A nanobody against an archaeal DUF5655 domain-containing protein

The target, a DUF5655 domain-containing protein from unclassified archaea, possibly one domain of it: MWKCPKCRREFLKTKQTHSCNVYPLENHFKNKEYAEKIFKKLVQKIKAFGKVKIDSVQCCIHLVDKSTFAAVWPQKTGLKMDFRLNYDMNNPRIMKKIKMSKNAYLYYLEISTENDIDKELLKWIKESRQRNA

The starting nanobody: QVQLQESGGGSVQAGGSLRLSCVASGSISIILEDDWYRQAPGKQRELVAGIIYGYLKFYGDFVKGRFTISRDNAKNTVYLQMDSLKPEDTAVYYCAAEALSPGRPLKDYWGHGTQVTVSS

The two are predicted to dock like this:
């Protein structure tokens, strides 16, 4: 167990890389009010099926249960988001797919409207949460 | 360590109002999320309202504008103003917080709960 001398947060690994400051969540939505509306809906729907913590860091917003299962980047036009699944798939909603290992794929997509937060997306997010729990 | 204490519960007639309070005490560096949950006998616990980073507020669908969450940062106190109460709102209400305290990792803390009873 290692304790950061500056922020006093505890980590399992010595000198683990982290941000000592909490990045204000509202800074991610400055001049991105549409993205904030979409994010609010997304979080509400995710909280309905399970615990989720919001970890706001300088690059992005992490969705966390035991570990990060999704990351969100607010845009003027909506959200860019990633999640991880244990299977290969092709879907027109997917902007980018990265094979991380034999049974791990990282997927990126955009959420442009509240209607994009549908049963299909929520299923993928739920699977990602269960895989990374 | 962080301790949460609810207050303001009780009995009220349908259509009435109650204001719940949750005071956080102990060694607190920052509170990242404040939530209210409720649980009626025989039912699953459900989210009532939350404030993320003291900024983004959200409500359970059943609230329909009747409840308002707010926070007094100076007092480390979160409030739930409950208006237009219905018998269906009868439950134990719990506050929860995701917080950092000195020398501890980010953790969820829960209060003991306060009973709200709404009679017809």
């Amino acid at each position: 167990m290692w304790k950061c001398p500056k922020c006093r947060r505890e980590f399992l690994k010595t000198k683990q890389t982290h941000s000592c400051n909490v990045y204000p969540l509202e800074n991610h939505f400055k001049n991105k009010e549409y993205a904030e509306k979409i994010f609010k809906k997304l979080v509400q729907k995710i909280k309905a099926f399970g615990k989720v913590k919001i970890d706001s860091v300088q690059c992005c917003i992490h969705l966390v249960d035991k570990s990060t299962f999704a990351a969100v980047w607010p845009q003027k036009t909506g959200l860019k988001m990633d999640f991880r699944l244990n299977y290969d798939m092709n879907n027109p909603r997917i902007m980018k797919k990265i094979k991380m290992s034999k049974n791990a794929y990282l997927y990126y997509l955009e959420i442009s409207t509240e209607n994009d937060i549908d049963k299909e997306l929520l299923k993928w997010i739920k699977e990602s949460r269960q895989r990374n729990a | 360590q962080v301790q949460l204490q609810e207050s303001g519960g009780g009995s009220v007639q349908a259509g009435g109002s109650l204001r719940l309070s949750c005071v956080a005490s102990g060694s607190i560096s920052i509170i990242l999320e404040d939530d209210w949950y409720r649980q009626a006998p025989g039912k699953q616990r459900e989210l009532v309202a939350g404030i993320i980073y003291g900024y983004l507020k959200f409500y359970g669908d059943f609230v329909k504008g009747r409840f308002t969450i707010s926070r007094d940062n100076a007092k480390n106190t979160v409030y739930l103003q409950m208006d237009s109460l219905k018998p269906e709102d009868t439950a134990v209400y719990y506050c929860a917080a995701e917080a950092l305290s000195p020398g501890r990792p980010l953790k969820d803390y829960w209060g003991h709960g306060t009973q709200v009873t709404v009679s017809s």

The nanobody's CDR2 lies across a largely hydrophobic patch formed by the target's Val22, Leu25 and Ile54, and reaches a helix carrying Glu36, Phe39, Lys40 and Gln44. Acidic residues in CDR1 and CDR3 face the target's Lys47, Lys51 and Lys53. Numbering is sequential along each chain, with no antibody scheme. Edits are always in the binder, and the residues it touches belong to the target. All structures and binding effects here are computed estimates that experiments would have to confirm.

Candidate 1 is E33R+Y55F+D108T. Glu33 forms a salt bridge with the target's Lys47, Tyr55 packs on Glu26 and hydrogen-bonds to Glu36, and Asp108 pairs with Lys51 and Lys53. Predicted affinity for the target worsens. The binder docks differently, with Arg33 against the target's Cys59, Phe55 against Lys96 and Tyr108, and Thr108 free. Losing these polar anchors together probably unseats it.

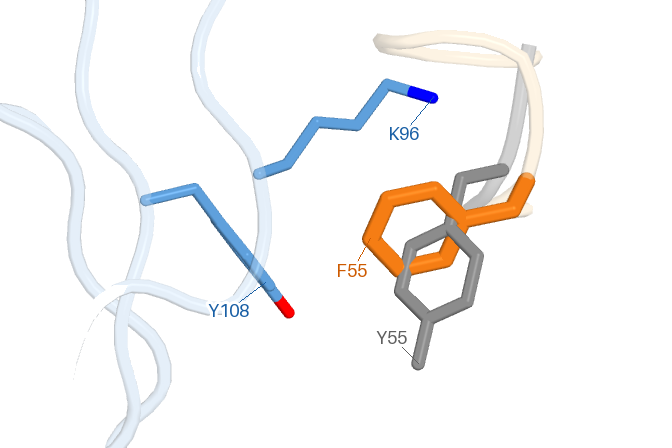
Y55F by target Lys96 and Tyr108, with the old binder laid onto the new pose; close-ups show old side chains gray, new ones orange and target residues blue. These views use one predicted model apiece and draw its polar contacts as dashes; only those that persist from model to model count as bonds in the text.

Candidate 2 is L100A+G103D, both in CDR3. Leu100 only grazes the target's Arg9 and Val22, and Gly103 has no lasting contact. Predicted affinity about matches that of the starting design, which stays. Neither new residue engages the target, suggesting that these positions contribute little.

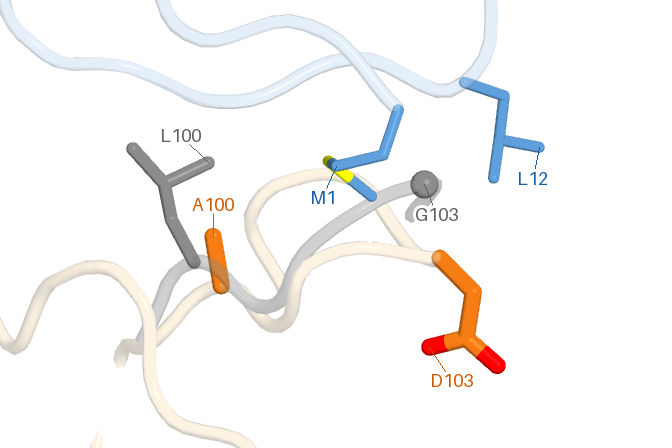
L100A and G103D with target Met1 and Leu12, the old binder laid onto the new pose.

Candidate 3 is I52K+Y53H, in CDR2. Ile52 rests on the target's Leu25 and Ile54, while Tyr53 covers Val22, Pro24, Leu25 and Ser56 and hydrogen-bonds to the Ser56 backbone. The outcome is a large predicted loss of binding. No reliable pose emerges. A charge and a smaller, more polar ring are probably poor partners for this hydrophobic patch.

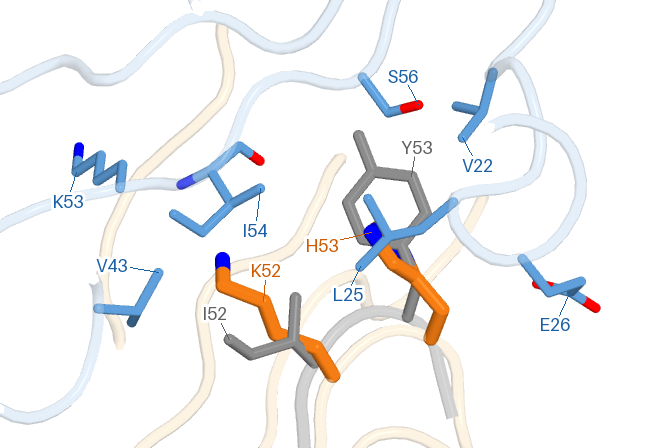
I52K and Y53H laid onto the earlier pose, near target Val22, Leu25, Ile54 and Ser56.

Candidate 4 is L32F+F58D. Leu32 in CDR1 touches the target's Val22, and Phe58 in CDR2 lies against Lys47. Predicted affinity worsens sharply. The complex cannot be modelled with confidence. The ring at 32 may be too bulky, or Asp58 may be costly to bury even beside a lysine.

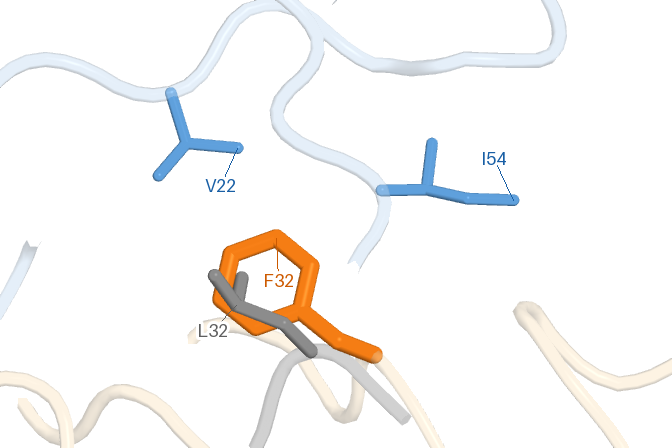
L32F with target Val22 and Ile54.

Candidate 5 is E33M+E98D+P105R. Glu33 pairs with the target's Lys47, Glu98 pairs with Lys53, and Pro105 has no steady partner. Predicted affinity increases, making this the best design so far. Met33 packs on the target's Lys53 and Ile54, Asp98 pairs with Lys51 while touching Lys53, and Arg105 stays free. The binder's Asp35 takes over the Lys47 salt bridge, its Tyr37 meets Lys51, and its Tyr53 hydrogen-bonds to the Ile54 backbone. Methionine plausibly adds nonpolar contact while the acids change partners, though the credit cannot be divided.

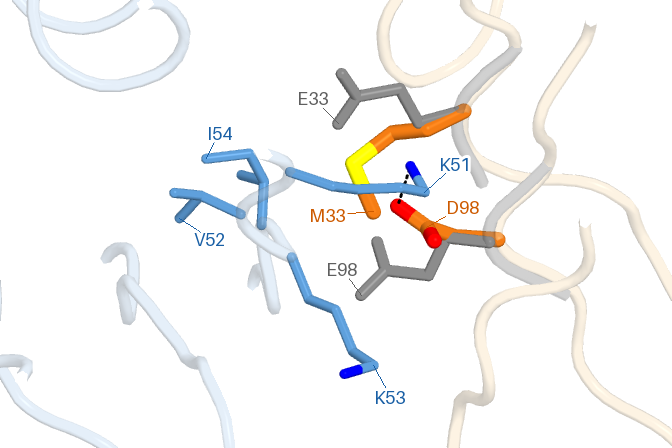
E33M and E98D along target Lys51 to Ile54, with the old binder laid onto the new pose.

Candidate 6 is I52T+Y53N+L100Q, built on candidate 5. Ile52 and Tyr53 cover the hydrophobic patch, with Tyr53 bonded to the backbone of the target's Ile54 and Ser56, and Leu100 brushes Val22. The outcome is a large predicted loss of binding. The pose shifts: Thr52 keeps only Leu25, Asn53 loses steady contact, and Gln100 skims Arg9. Since position 100 tolerated alanine, the smaller, polar CDR2 residues are the likelier cause.

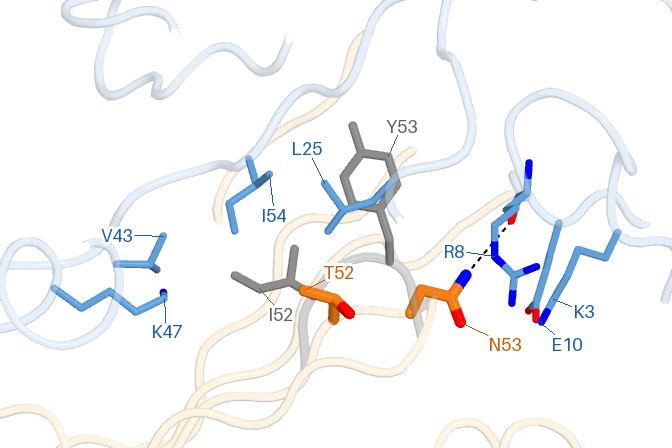
I52T and Y53N with target residues including Leu25, Val43 and Ile54.

Candidate 7 is Y53L+Y55H+D98E. Tyr53 spans the patch, Tyr55 contacts the target's Glu26 and Glu36, and Asp98 pairs with Lys51. Predicted affinity worsens greatly, and no dependable pose is found. Glu98 was tolerated at the start, which points toward the tyrosines. Leucine is hydrophobic but lacks a broad ring and hydroxyl, and histidine has a shorter reach.

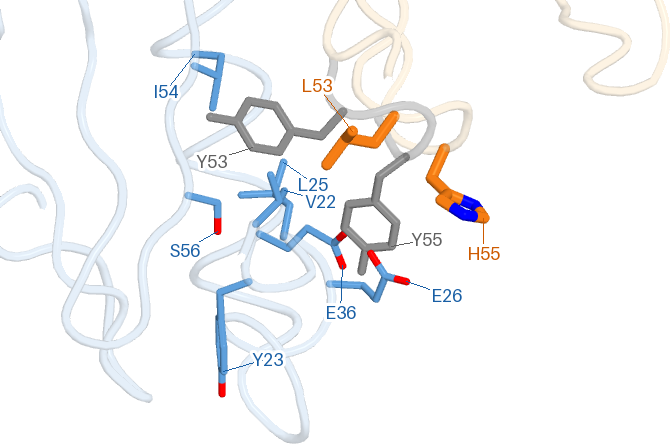
Y53L and Y55H near target Val22, Leu25, Glu26, Glu36, Ile54 and Ser56.

Candidate 8 is D35Q+D108S. Asp35 in CDR1 forms salt bridges with the target's Lys47 and Lys51, and Asp108 packs on Lys51 and pairs with Lys53. Predicted affinity falls far below that of the best design so far. The binder has no convincing placement, probably because neutral side chains leave the lysine cluster short of countercharge.

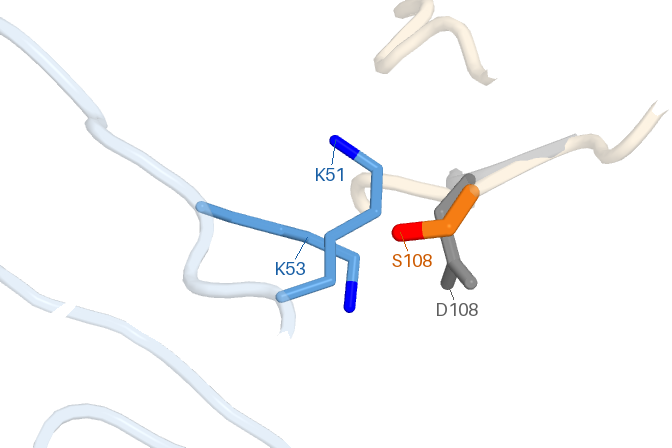
D108S laid onto the earlier pose, beside target Lys51 and Lys53.

Candidate 9 is L32F+Y55V. Leu32 sits on the target's Val22, and Tyr55 reaches Glu26 and Glu36. The outcome is a large predicted loss of binding. Phe32 only brushes Ile54, Val55 hardly reaches Glu26, and the binder's Asp35 and Tyr37 let go of Lys51. Valine cannot supply tyrosine's hydrogen bond, and L32F, shared with candidate 4, may also fit badly.

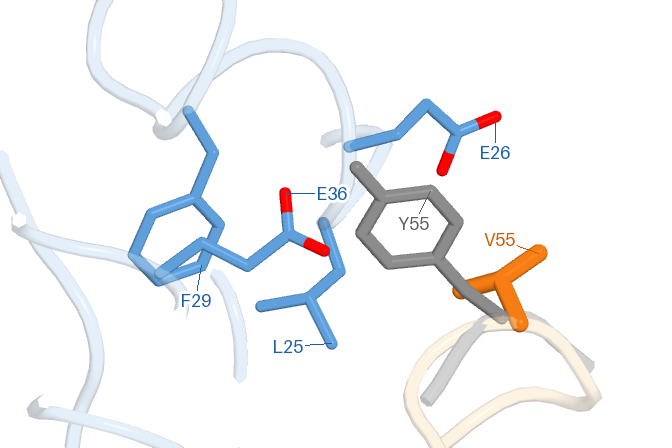
Y55V with target Leu25, Glu26, Phe29 and Glu36.

Candidate 10 is L32G+K57R. Leu32 packs on the target's Val22, and the backbone of Lys57 hydrogen-bonds to Lys40. Predicted affinity worsens. The pose moves, leaving Gly32 out of contact and Arg57 scarcely touching Lys40, while the binder's Tyr37 and Ala96 leave Lys51. Glycine removes packing and may loosen CDR1, although the arginine could share the blame.

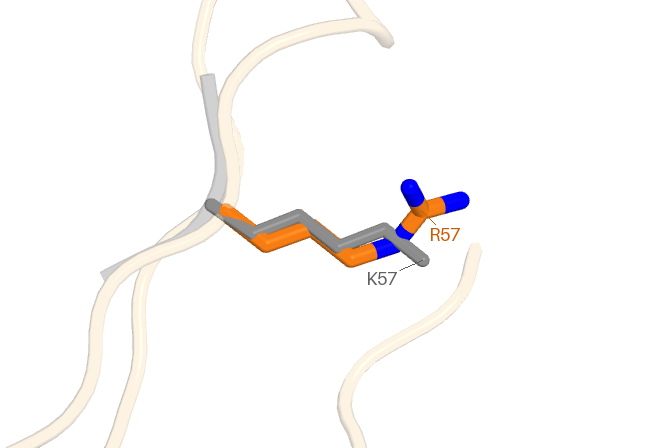
K57R with the old binder laid onto the new pose and no target residue near enough to draw.

Candidate 11 is D98S+L106I, in CDR3. Asp98 pairs with the target's Lys51, and both it and Leu106 lean on Lys53. Predicted affinity increases, and this becomes the best design so far. Ser98 hydrogen-bonds to Lys51, Ile106 touches Lys53 and Asp55, and the binder's Tyr37 bonds to the Lys51 backbone. With the binder's Asp35 and Asp108 already serving these lysines, another acid may be unnecessary.

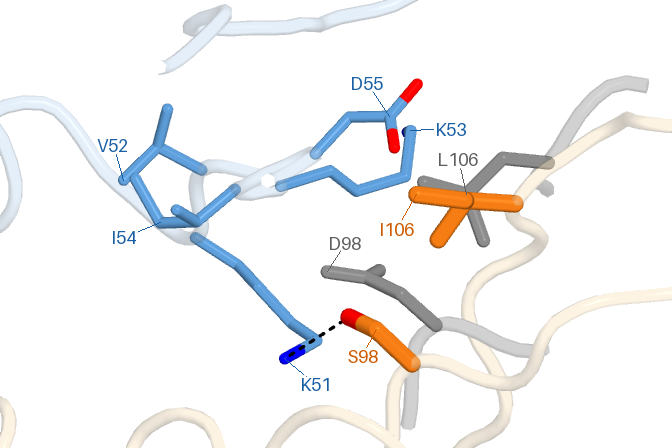
D98S and L106I along target Lys51 to Asp55.

Candidate 12 is F58V+I106L, built on candidate 11 and restoring the original leucine. Phe58 lies on the target helix at Lys40, Val43 and Gln44, and Ile106 touches Lys53 and Asp55. The outcome is a predicted gain in binding, so this is now the best design so far. Val58 packs on Gln44 and Lys47, and Leu106 keeps Lys53. The binder's Tyr37 adds hydrogen bonds to the backbone of Lys47 and Gly50. A compact nonpolar residue at 58 may let the framework settle closer, though neither edit is tested alone.

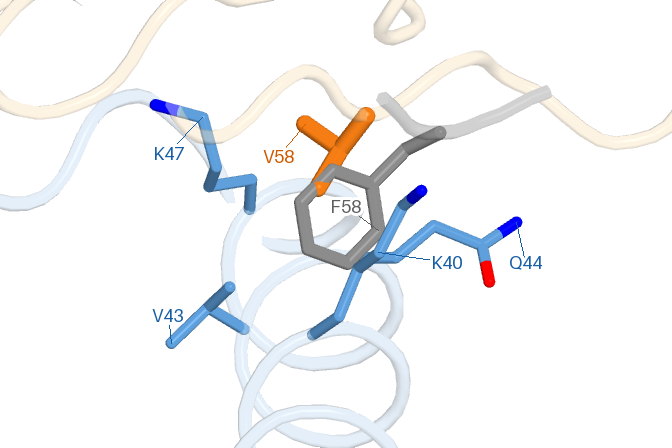
F58V against target Lys40, Val43, Gln44 and Lys47.

Candidate 13 is M33A+Y55R+D108S. Met33 packs on the target's Lys53 and Ile54, Tyr55 contacts Leu25, Glu26 and Glu36, and Asp108 pairs with Lys51 and Lys53. Predicted affinity worsens. Arg55 forms salt bridges with both glutamates but leaves Leu25, Ala33 just grazes Lys51, and Ser108 merely packs on it. The new charge pairs apparently cannot repay the lost packing and Asp108 salt bridges.

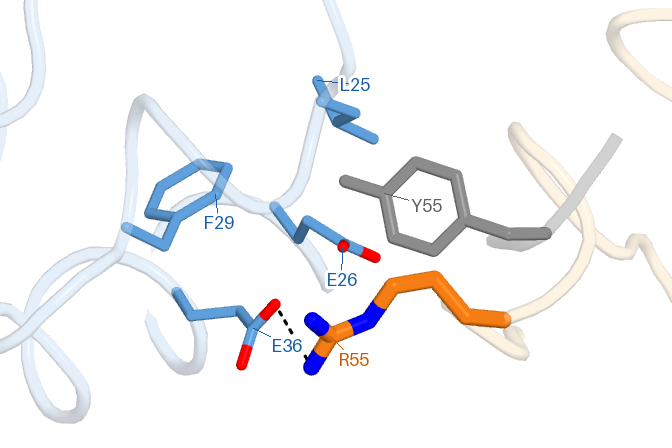
Y55R with target Leu25, Glu26, Phe29 and Glu36.

Candidate 14 is D35E+Y53K+Y55F. Asp35 pairs with the target's Lys47 and Lys51, Tyr53 covers the patch, and Tyr55 hydrogen-bonds to Glu36. Predicted affinity drops far below that of the best design so far, and no trustworthy pose remains. Charge on the patch and a missing hydroxyl at 55 could account for this, so the effect of lengthening the acid at 35 is unclear.

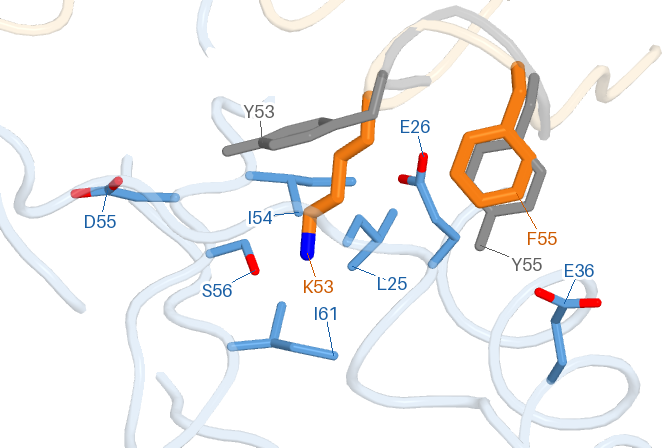
Y53K and Y55F laid onto the earlier pose, near target Leu25, Glu26, Glu36, Ile54 and Ser56.

Candidate 15 is I52Y+Y53K+D108G. Ile52 touches the target's Leu25, Val43 and Ile54, Tyr53 packs beside it, and Asp108 pairs with Lys51 and Lys53. The outcome is a large predicted loss of binding. Tyr52 keeps Leu25 and Ile54, but the binder's new Lys53 finds no steady partner and Gly108 barely meets the lysines. The binder's Arg105 also nears the like-charged target Arg8. Weakening the hydrophobic and charged anchors together probably explains the loss.

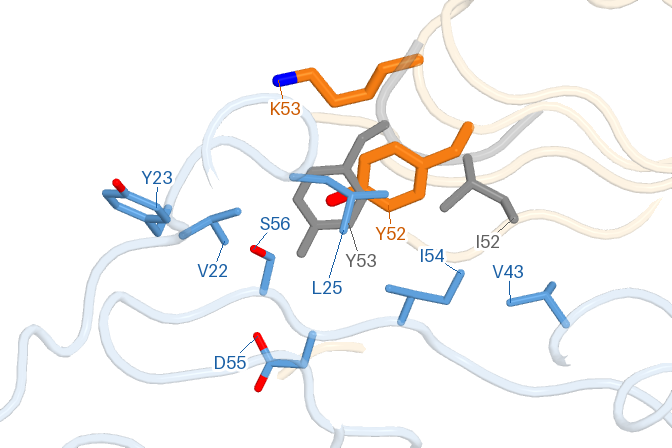
I52Y and Y53K near target Val22, Leu25, Val43, Ile54 and Ser56.

Candidate 16 is I30S+M33A+Y55S. Ile30 in CDR1 touches the target's Arg9, Met33 lies on Lys53 and Ile54, and Tyr55 reaches Leu25, Glu26 and Glu36. Predicted affinity worsens. Neither serine holds a contact, Ala33 only skims Lys51, and the binder's Lys57 loses its backbone bond to Lys40. The new side chains seem too short to reach the old partners.

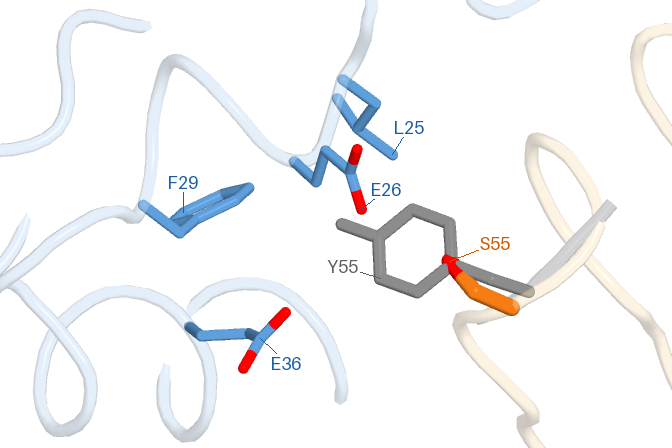
Y55S with target Leu25, Glu26, Phe29 and Glu36.

Candidate 12 is the best overall, with a confidently modelled interface and far better predicted binding than the start. Its net edits are E33M+F58V+E98S+P105R.

Its sequence: QVQLQESGGGSVQAGGSLRLSCVASGSISIILMDDWYRQAPGKQRELVAGIIYGYLKVYGDFVKGRFTISRDNAKNTVYLQMDSLKPEDTAVYYCAASALSPGRRLKDYWGHGTQVTVSS

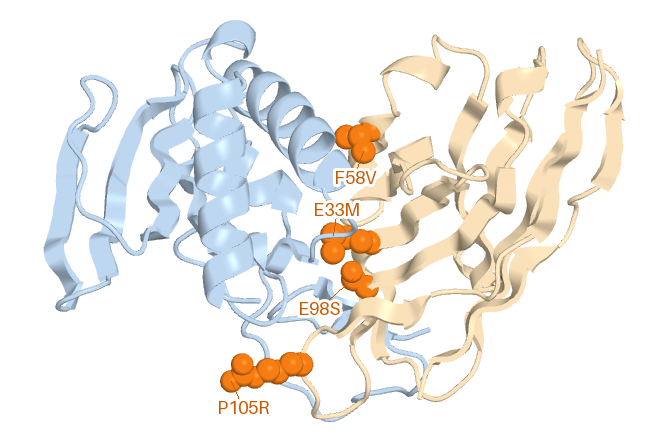
The final complex, with the target pale blue, the binder pale orange and side chains that differ from the start as orange spheres.

The predictions favor a hydrophobic and aromatic CDR2. The binder's Ile52 and Tyr53 cover the target's Val22, Leu25 and Ile54 patch, with Tyr53 also bonding to the target backbone. Its Tyr55 combines packing with a hydrogen bond to Glu36, and its Leu56 and compact Val58 rest on the helix. In CDR1, medium-sized nonpolar side chains are favored, with Leu32 on the target's Val22 and Met33 on Lys53 and Ile54.

At the target's Lys47, Lys51 and Lys53, the predictions favor aspartates at binder positions 35 and 108, supported by framework Tyr37 and a small hydrogen-bonding serine at 98. Binder positions 100 and 103 look tolerant, and Arg105 has no demonstrated role. The changes to avoid are charged or small polar residues at 52 and 53, replacing Tyr55, phenylalanine or glycine at 32, alanine or arginine at 33, aspartate at 58, and neutralizing Asp35 or Asp108. Because the edits came in groups, these preferences are inferences, firmest where several candidates agree.